Nanobody designs against a bacterial ribonuclease P protein

The target was the bacterial ribonuclease P protein component: MNKKHRLSRSADFERAYRQGKSIAGRYAVLYYFNKSGEVGECGPRLGVSVSRKVGGAVVRNRVKRILKEVFRARQERLAPDYDYVIIARTGLAEYIDKNRFEDVSGMVEDLFRRADLIQEAD

The starting nanobody, numbered sequentially like the target, was: QVQLVESGGGLVQPGRSLRLSCAASGYDIEGLTMAWYRQAPGKQRELVASIFPFDITSYADSVKGRFTISRDNGKNTVYLQMNSLKPEDTAVYYCNVEYENYWGQGTQVTVSS

Here is the predicted structure of the unmutated complex.
Amino acid sequence: MNKKHRLSRSADFERAYRQGKSIAGRYAVLYYFNKSGEVGECGPRLGVSVSRKVGGAVVRNRVKRILKEVFRARQERLAPDYDYVIIARTGLAEYIDKNRFEDVSGMVEDLFRRADLIQEAD
Amino acid sequence: QVQLVESGGGLVQPGRSLRLSCAASGYDIEGLTMAWYRQAPGKQRELVASIFPFDITSYADSVKGRFTISRDNGKNTVYLQMNSLKPEDTAVYYCNVEYENYWGQGTQVTVSS
Repeated sequence: MNKKHRLSRSADFERAYRQGKSIAGRYAVLYYFNKSGEVGECGPRLGVSVSRKVGGAVVRNRVKRILKEVFRARQERLAPDYDYVIIARTGLAEYIDKNRFEDVSGMVEDLFRRADLIQEAD
Repeated sequence: QVQLVESGGGLVQPGRSLRLSCAASGYDIEGLTMAWYRQAPGKQRELVASIFPFDITSYADSVKGRFTISRDNGKNTVYLQMNSLKPEDTAVYYCNVEYENYWGQGTQVTVSS
């Protein structure tokens, strides 16, 4: 994922949690914070957080990689002036292993759609 | 069906402590933003404390340093430890899942000499 679209600073994660809004699903929670008007921070950014309850480090890194890939494939369709954080919940790693990438993508897209963050392409 | 059940309220003297509990059922609270609100007679409901993912917390100025919000995901429960209680803390305390509009029934806390 391009680093200009990566949320990596602890303060930016915390801001998304404290000042943003959230939508919860069975396997993930989406936090989103409107950053309109901030200088020097362009386009959508994604942070991924995975609870230690999801699994060991190898499992958590696999989950992060998959979620970042889902975001990268869809970022042009997302509302651009937001910082996004996806929190993986218990059961997501197993869901990823047992389902097709398209199913995982659809599950994540549902969170964005419920939050009205999907923009229609012409 | 989501249910939130608050408990632990009561009548206490100023300076004493109480611990409120909010047991959730029908919904896993891990990763969610949870909050405690309170409403005193004749006043609007006000935010007291919030707990965000990874146990990041926030407090109203009036309770900062005296109240502590926490959660136990294993018991699916959120807590509010209230120390150094004052008469102005008298209210019905409500637990809430932010942005999901789920509310508990409330528990009464009365701080009086």

Every structure and binding outcome here came from computation, and none was measured.

Design 1 made the change T57S in the binder's CDR2, where threonine's backbone hydrogen-bonded to the target's R18. With the serine included, the binder was predicted to track the starting design closely. The backbone bond survived, so threonine's extra methyl group probably contributed little. The start remained the running best.

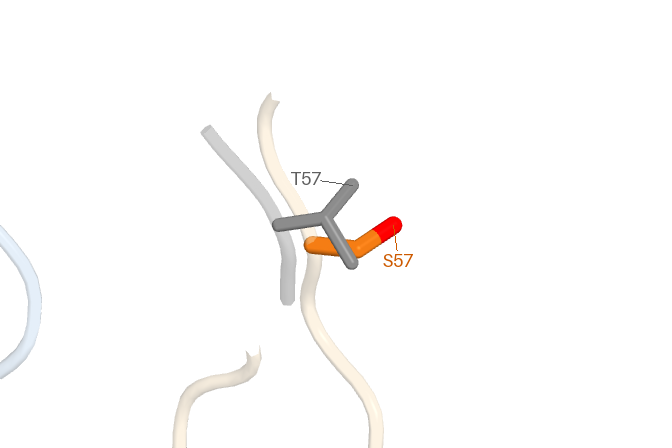
T57S, with the old side chain gray and the new one orange; target residues, blue in these close-ups, are too distant to appear. Each close-up shows one of several predicted models, with close polar atoms joined by dashes; the text goes by what most predictions agree on, which may be fewer bonds.

Design 2 combined Y27P and E30N in CDR1 with F52L in CDR2. Y27 had no steady contact, E30 hydrogen-bonded to the target's R89 and T90, and F52 lay against its Y17 and R18. Predicted binding suffered badly. No reliable bound arrangement emerged, so we could not apportion blame among the changes.

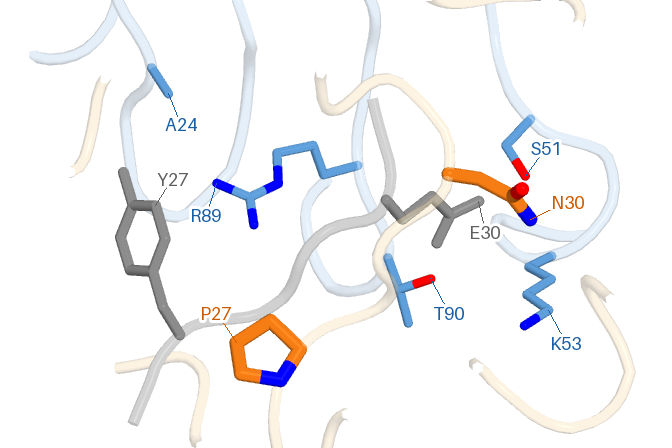
E30N and Y27P, near target residues K53, R89 and T90.

Design 3 tried P53I, replacing a CDR2 proline nestled against the target's Y17, Y31 and I87. This was a large predicted loss, and the binder could not be placed with confidence. Isoleucine is also hydrophobic, so proline's compact shape or its restraint of the loop probably mattered.

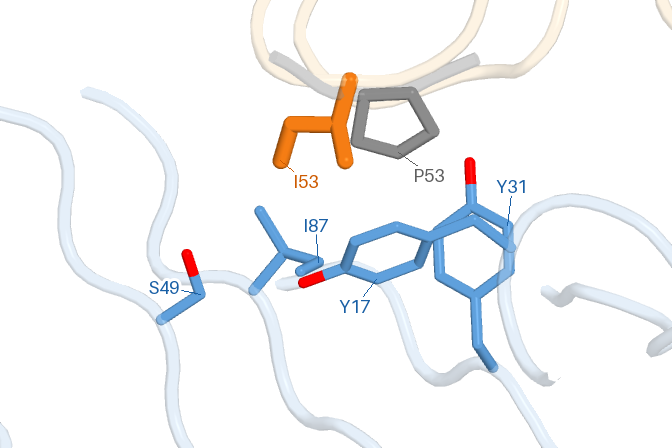
P53I, with target residues Y17, Y31, S49 and I87.

Design 4 moved to CDR3 with Y99F. The tyrosine hydrogen-bonded to the backbone of the target's G20 and rested on K21. The prediction showed essentially no change from the running best, which stayed. Phenylalanine gave up the bond but lay against K21 and S22, suggesting that ring contact could suffice here.

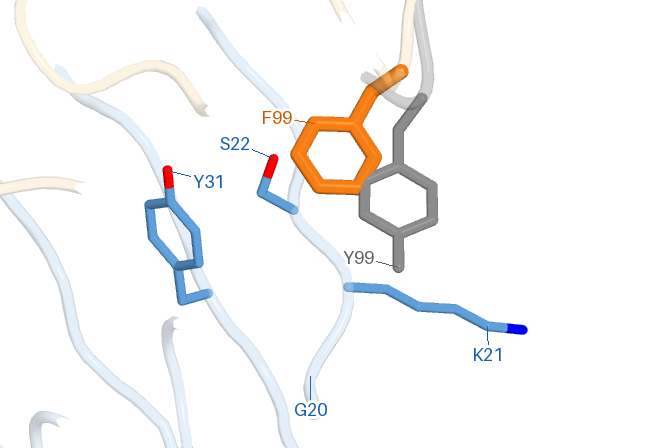
Y99F, with target residues G20, K21 and S22.

Design 5 tested F52N, removing the ring that sat on the target's Y17 and R18. According to the model, binding decreased sharply, and no convincing complex formed. A small polar amide probably could not replace the broad surface that phenylalanine offers to a tyrosine and an arginine.

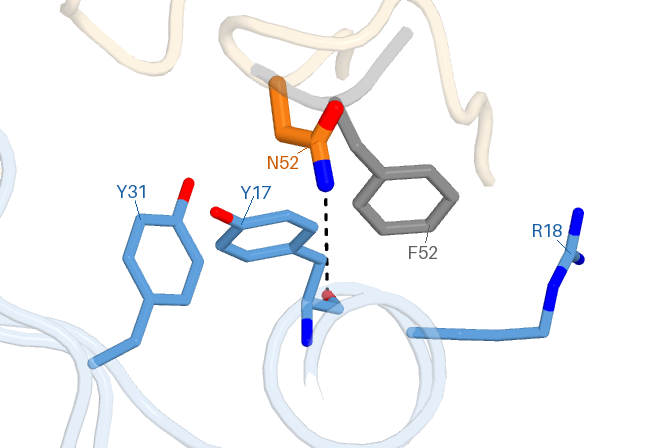
F52N, with target residues Y17, R18 and Y31.

Design 6 made L32F in CDR1, where leucine touched the target's V29. With phenylalanine there, the binder was expected to fall far short of the running best. Its placement became uncertain, and my guess is that the larger ring did not fit.

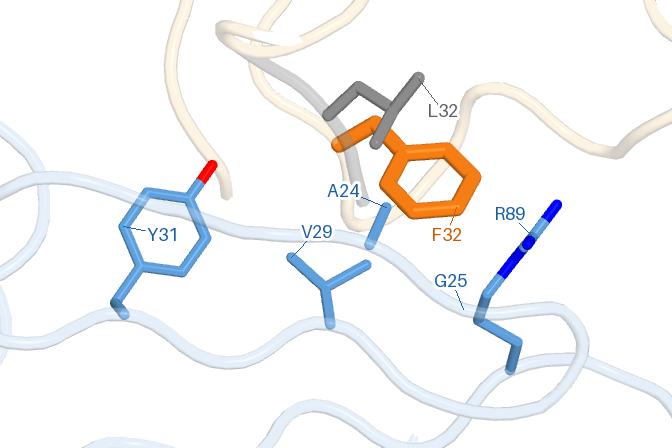
L32F, with target residues A24, V29, Y31 and R89.

Design 7 brought together D28N, G31R and P53G. D28 leaned on the target's R89 and bonded to it through the backbone, G31 made a backbone bond to the target's Y31, and P53 met Y17, Y31 and I87. Modelled binding suffered greatly, with no trustworthy complex to inspect. Added positive charge near R89 or a looser CDR2 could each have contributed.

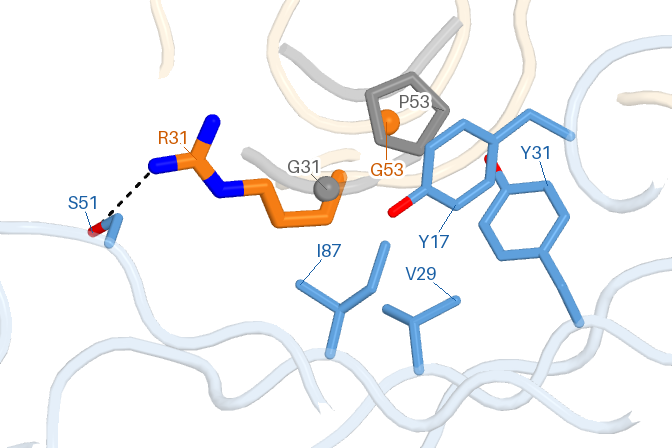
G31R and P53G, with target residues Y17, V29, Y31 and I87.

Design 8 combined G31E, P53V and I56M. G31 supplied its backbone bond, P53 its packing around the target's Y31, and I56 touched the target's E14 and Y17. The set was a heavy predicted loss. E31 formed a salt bridge with the target's R89, E30 formed one with K53, and M56 reached R18. But V53 no longer packed against the target's Y31, T33 lost a hydrogen bond to that tyrosine, and E30 lost its bonds to R89 and T90. New charge pairs apparently could not make up for a disturbed fit.

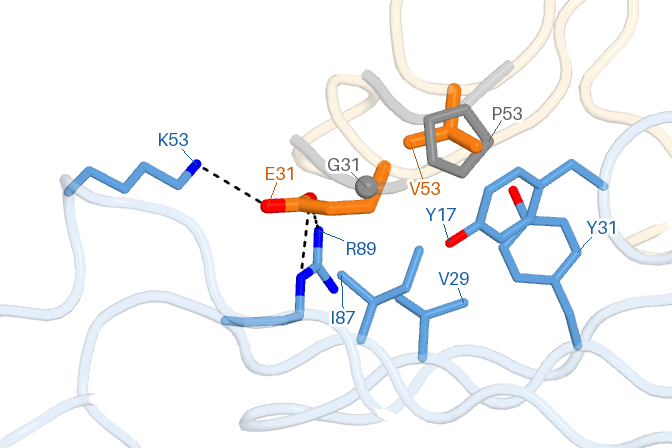
G31E and P53V, with target residues Y17, Y31, I87 and R89.

Design 9 tried T57W, S58D and Y99H. T57 had its backbone bond to the target's R18, S58 only grazed that arginine, and Y99 engaged the target's G20 and K21. The prediction was an improvement, and all three changes entered the running best. W57 and H99 preserved the old contacts, while D58 added a salt bridge to R18. That pairing of opposite charges was a plausible reason, though never tested alone.

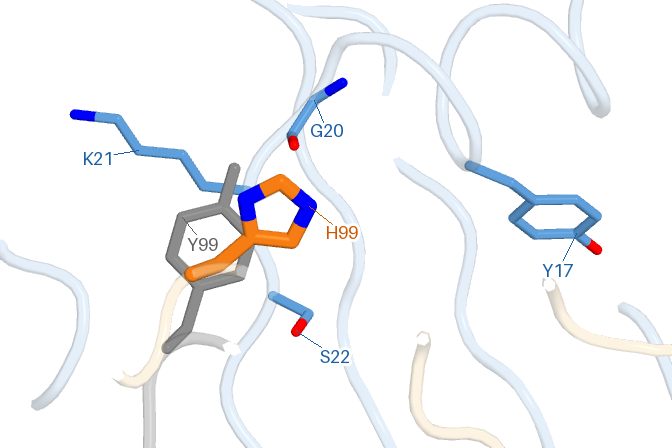
Y99H, with target residues G20, K21 and S22.

Design 10 made G31F, at the glycine whose backbone bonded to the target's Y31. According to the model, binding increased, and this became the running best. Phenylalanine kept the bond and settled against the target's I87, probably covering hydrophobic surface that glycine left open. Meanwhile the binder's E30 traded its bonds to T90 for a salt bridge with K53, and its E100 bonded to the backbone of the target's A24.

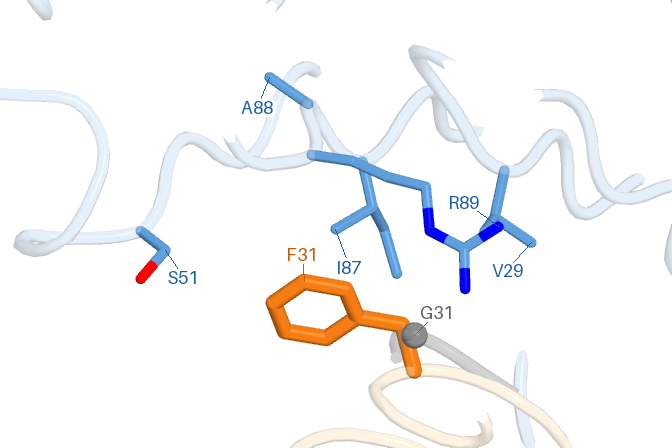
G31F, with target residues V29, I87 and R89.

Design 11 combined D28Q and E30W with E98N in CDR3. D28 and E30 made backbone bonds to the target's R89, E30 also paired with K53, and E98 brushed the target's S22. With these included, the binder was predicted to underperform the running best by a wide margin. N98 gained a hydrogen bond to S22, but W30 hardly engaged, and the binder's H99 and E100 lost contacts. Removing acidic groups probably suited this basic target poorly.

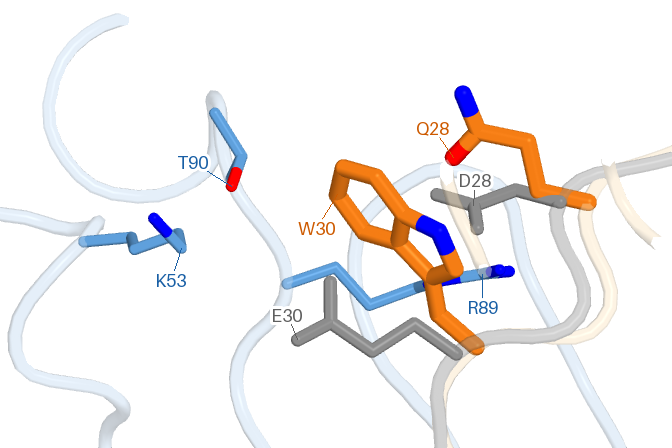
E30W and D28Q, with target residues K53, R89 and T90.

Design 12 tried F31D, T33N and F52Y. F31 lay on the target's I87, T33 hydrogen-bonded to the target's Y31, and F52 covered Y17 and R18. Predicted binding suffered. Yet those contacts persisted, D31 paired with the target's K53, and N33 bonded to the backbone of Y17. Although the binder's I56 and E100 lost contacts, the interface offered no clear explanation; placing a charge against hydrophobic I87 may have been costly.

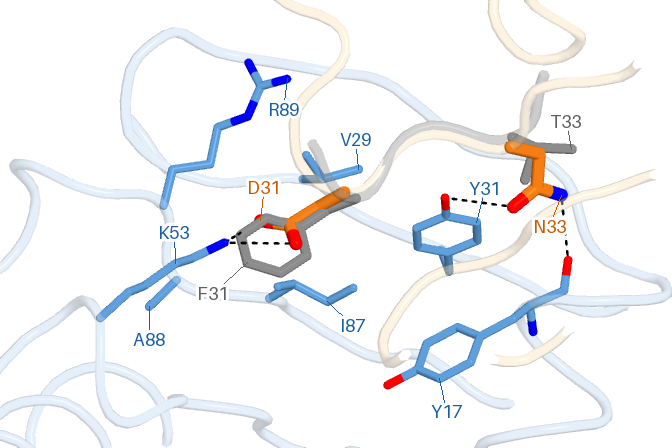
F31D and T33N, with target residues Y17, Y31, K53 and I87.

Design 13 made Y27F, E30Q and E100V. Y27 skimmed the target's A24, E30 engaged K53 and R89, and E100 bonded to the backbone of A24. Together they were a large computed loss. Q30 kept the backbone bond to R89 but lost the salt bridge, while F27 and V100 found no lasting partner. Again, lost acidic groups were a likely cause.

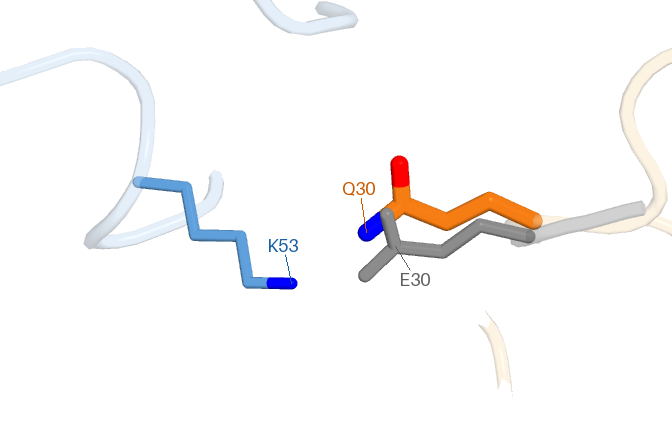
E30Q, with target residue K53.

Design 14 tested F52W, enlarging the ring against the target's Y17 and R18. The prediction was a regression from the running best. Tryptophan kept both partners and even hydrogen-bonded to the backbone of Y17, so the contacts did not explain it. With asparagine also disfavored, the site seemed to prefer phenylalanine's particular size and shape.

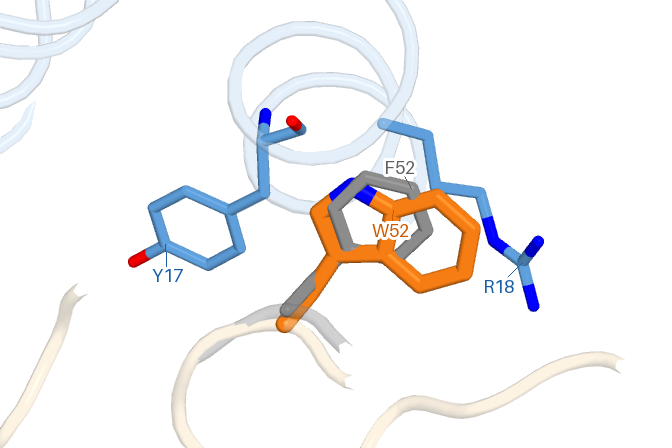
F52W, with target residues Y17 and R18.

Design 15 combined Y27K, T33G and D58S. Y27 skimmed the target's A24, T33 bonded to the target's Y31, and D58, whose salt bridge came and went between models, only grazed R18 in the running best. According to the model, binding decreased. K27 made no steady contact, S58 stayed marginal, and G33 lost the hydrogen bonds to Y31, perhaps the main cost.

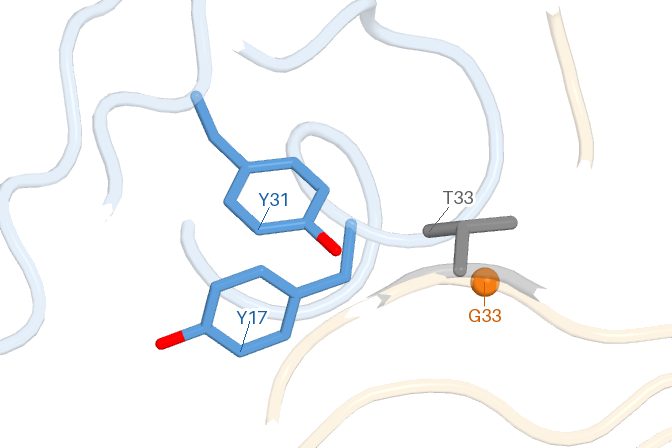
T33G, with target residues Y17 and Y31.

Design 16 tried F31Y, P53Y and D58T. F31 and P53 both touched the target's I87, P53 also met its Y17 and Y31, and D58 grazed R18. With this set, the binder was expected to do far worse than the running best. The new tyrosine at 31 bonded to the target's S51, but the binder shifted, Y53 found no stable contact, and E30 and T33 lost hydrogen bonds. A bulky ring may not have fitted in proline's place.

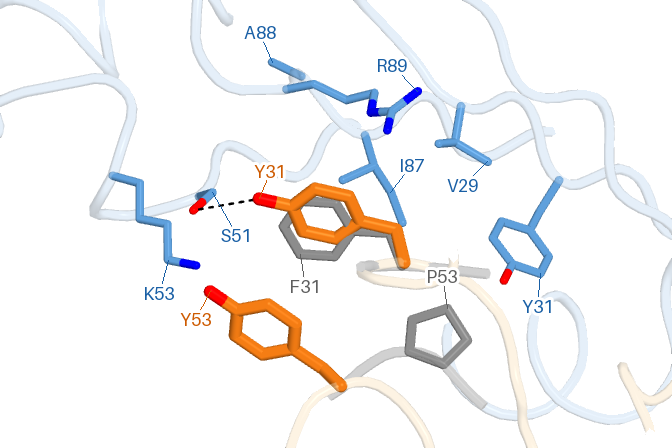
F31Y and P53Y, with target residues Y31, S51, I87 and R89.

Design 17 made L32V, D58E and E100N. L32 touched the target's V29, D58 grazed R18, and E100 bonded to the backbone of A24. Predicted binding was about the same, so the running best stayed. V32 withdrew from V29 while the binder's F31 spread onto V29 and R89. E58 paired with R18, and N100 lost the A24 bond. Gains and losses may have cancelled.

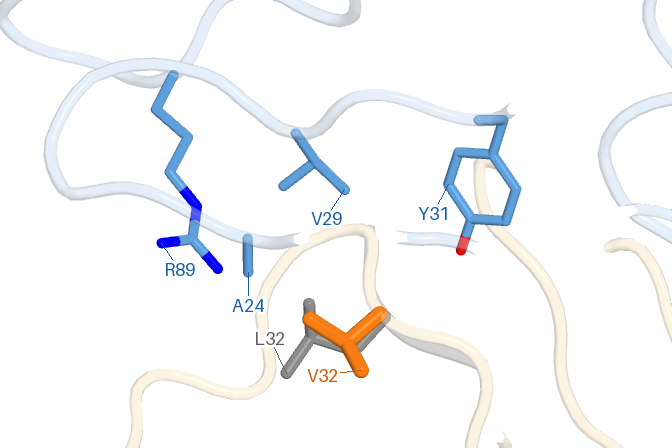
L32V, with target residues A24, V29, Y31 and R89.

Design 18 combined D28E, L32V and W57S. D28 engaged the target's R89, L32 touched V29, and W57 made a backbone bond to R18. This was a predicted gain, and all three changes were carried forward. E28 kept the R89 contacts, and although S57 lost its bond, D58 regained its salt bridge to R18. F31 again spread onto V29 and R89, suggesting that valine left it room, but no change could take sole credit.

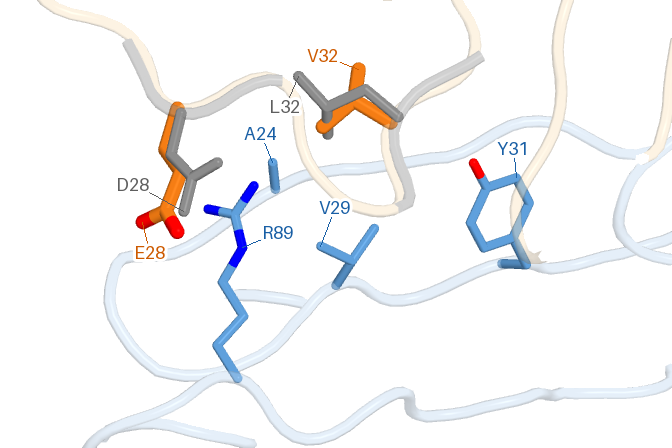
L32V and D28E, with target residues A24, V29, Y31 and R89.

Design 19 tried I29V, T33A and F54V. I29 brushed the target's R89, T33 bonded to the target's Y31, and F54 lay against Y17, S49 and I87. The prediction was a severe regression. All three smaller residues made little or no contact, and the binder's E28 and E30 lost their backbone bonds to R89. Trimming these side chains probably loosened both loops.

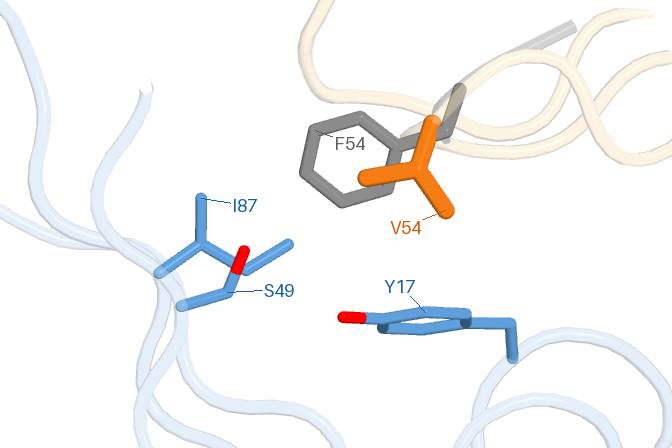
F54V, with target residues Y17, S49 and I87.

The overall best was design 18, predicted to bind far better than the start, with a confidently modelled interface. It carried D28E, G31F, L32V, T57S, S58D and Y99H: QVQLVESGGGLVQPGRSLRLSCAASGYEIEFVTMAWYRQAPGKQRELVASIFPFDISDYADSVKGRFTISRDNGKNTVYLQMNSLKPEDTAVYYCNVEHENYWGQGTQVTVSS

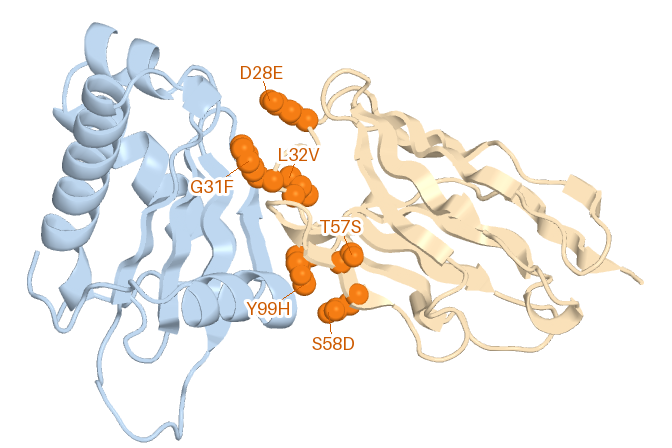
The final complex, with the target pale blue, the binder pale orange and side chains that differ from the start as orange spheres.

So what did this target want? The predictions favored a closely fitted hydrophobic center, with the binder's F31 over the target's V29, I87 and R89, and its F52, P53 and F54 gathered around the target's Y17. Beside them, they favored a small polar side chain at 33, threonine, hydrogen-bonding to the target's Y31. The evidence was firmest at 31, 52 and 53, where single changes were tested.

Around that center they favored acidic residues facing basic ones: the binder's E28 beside R89, E30 with K53, D58 with R18, and E100 with R114, although these were only changed in combinations. Position 32 suited leucine or valine, 99 accepted several rings against the target's K21, and 57 was permissive. The predictions argued against replacing P53, resizing F52, putting a bulky ring at 32, trimming 33 or 54, or stripping several acidic groups at once. Extra hydrogen bonds and salt bridges did not by themselves ensure better predicted binding.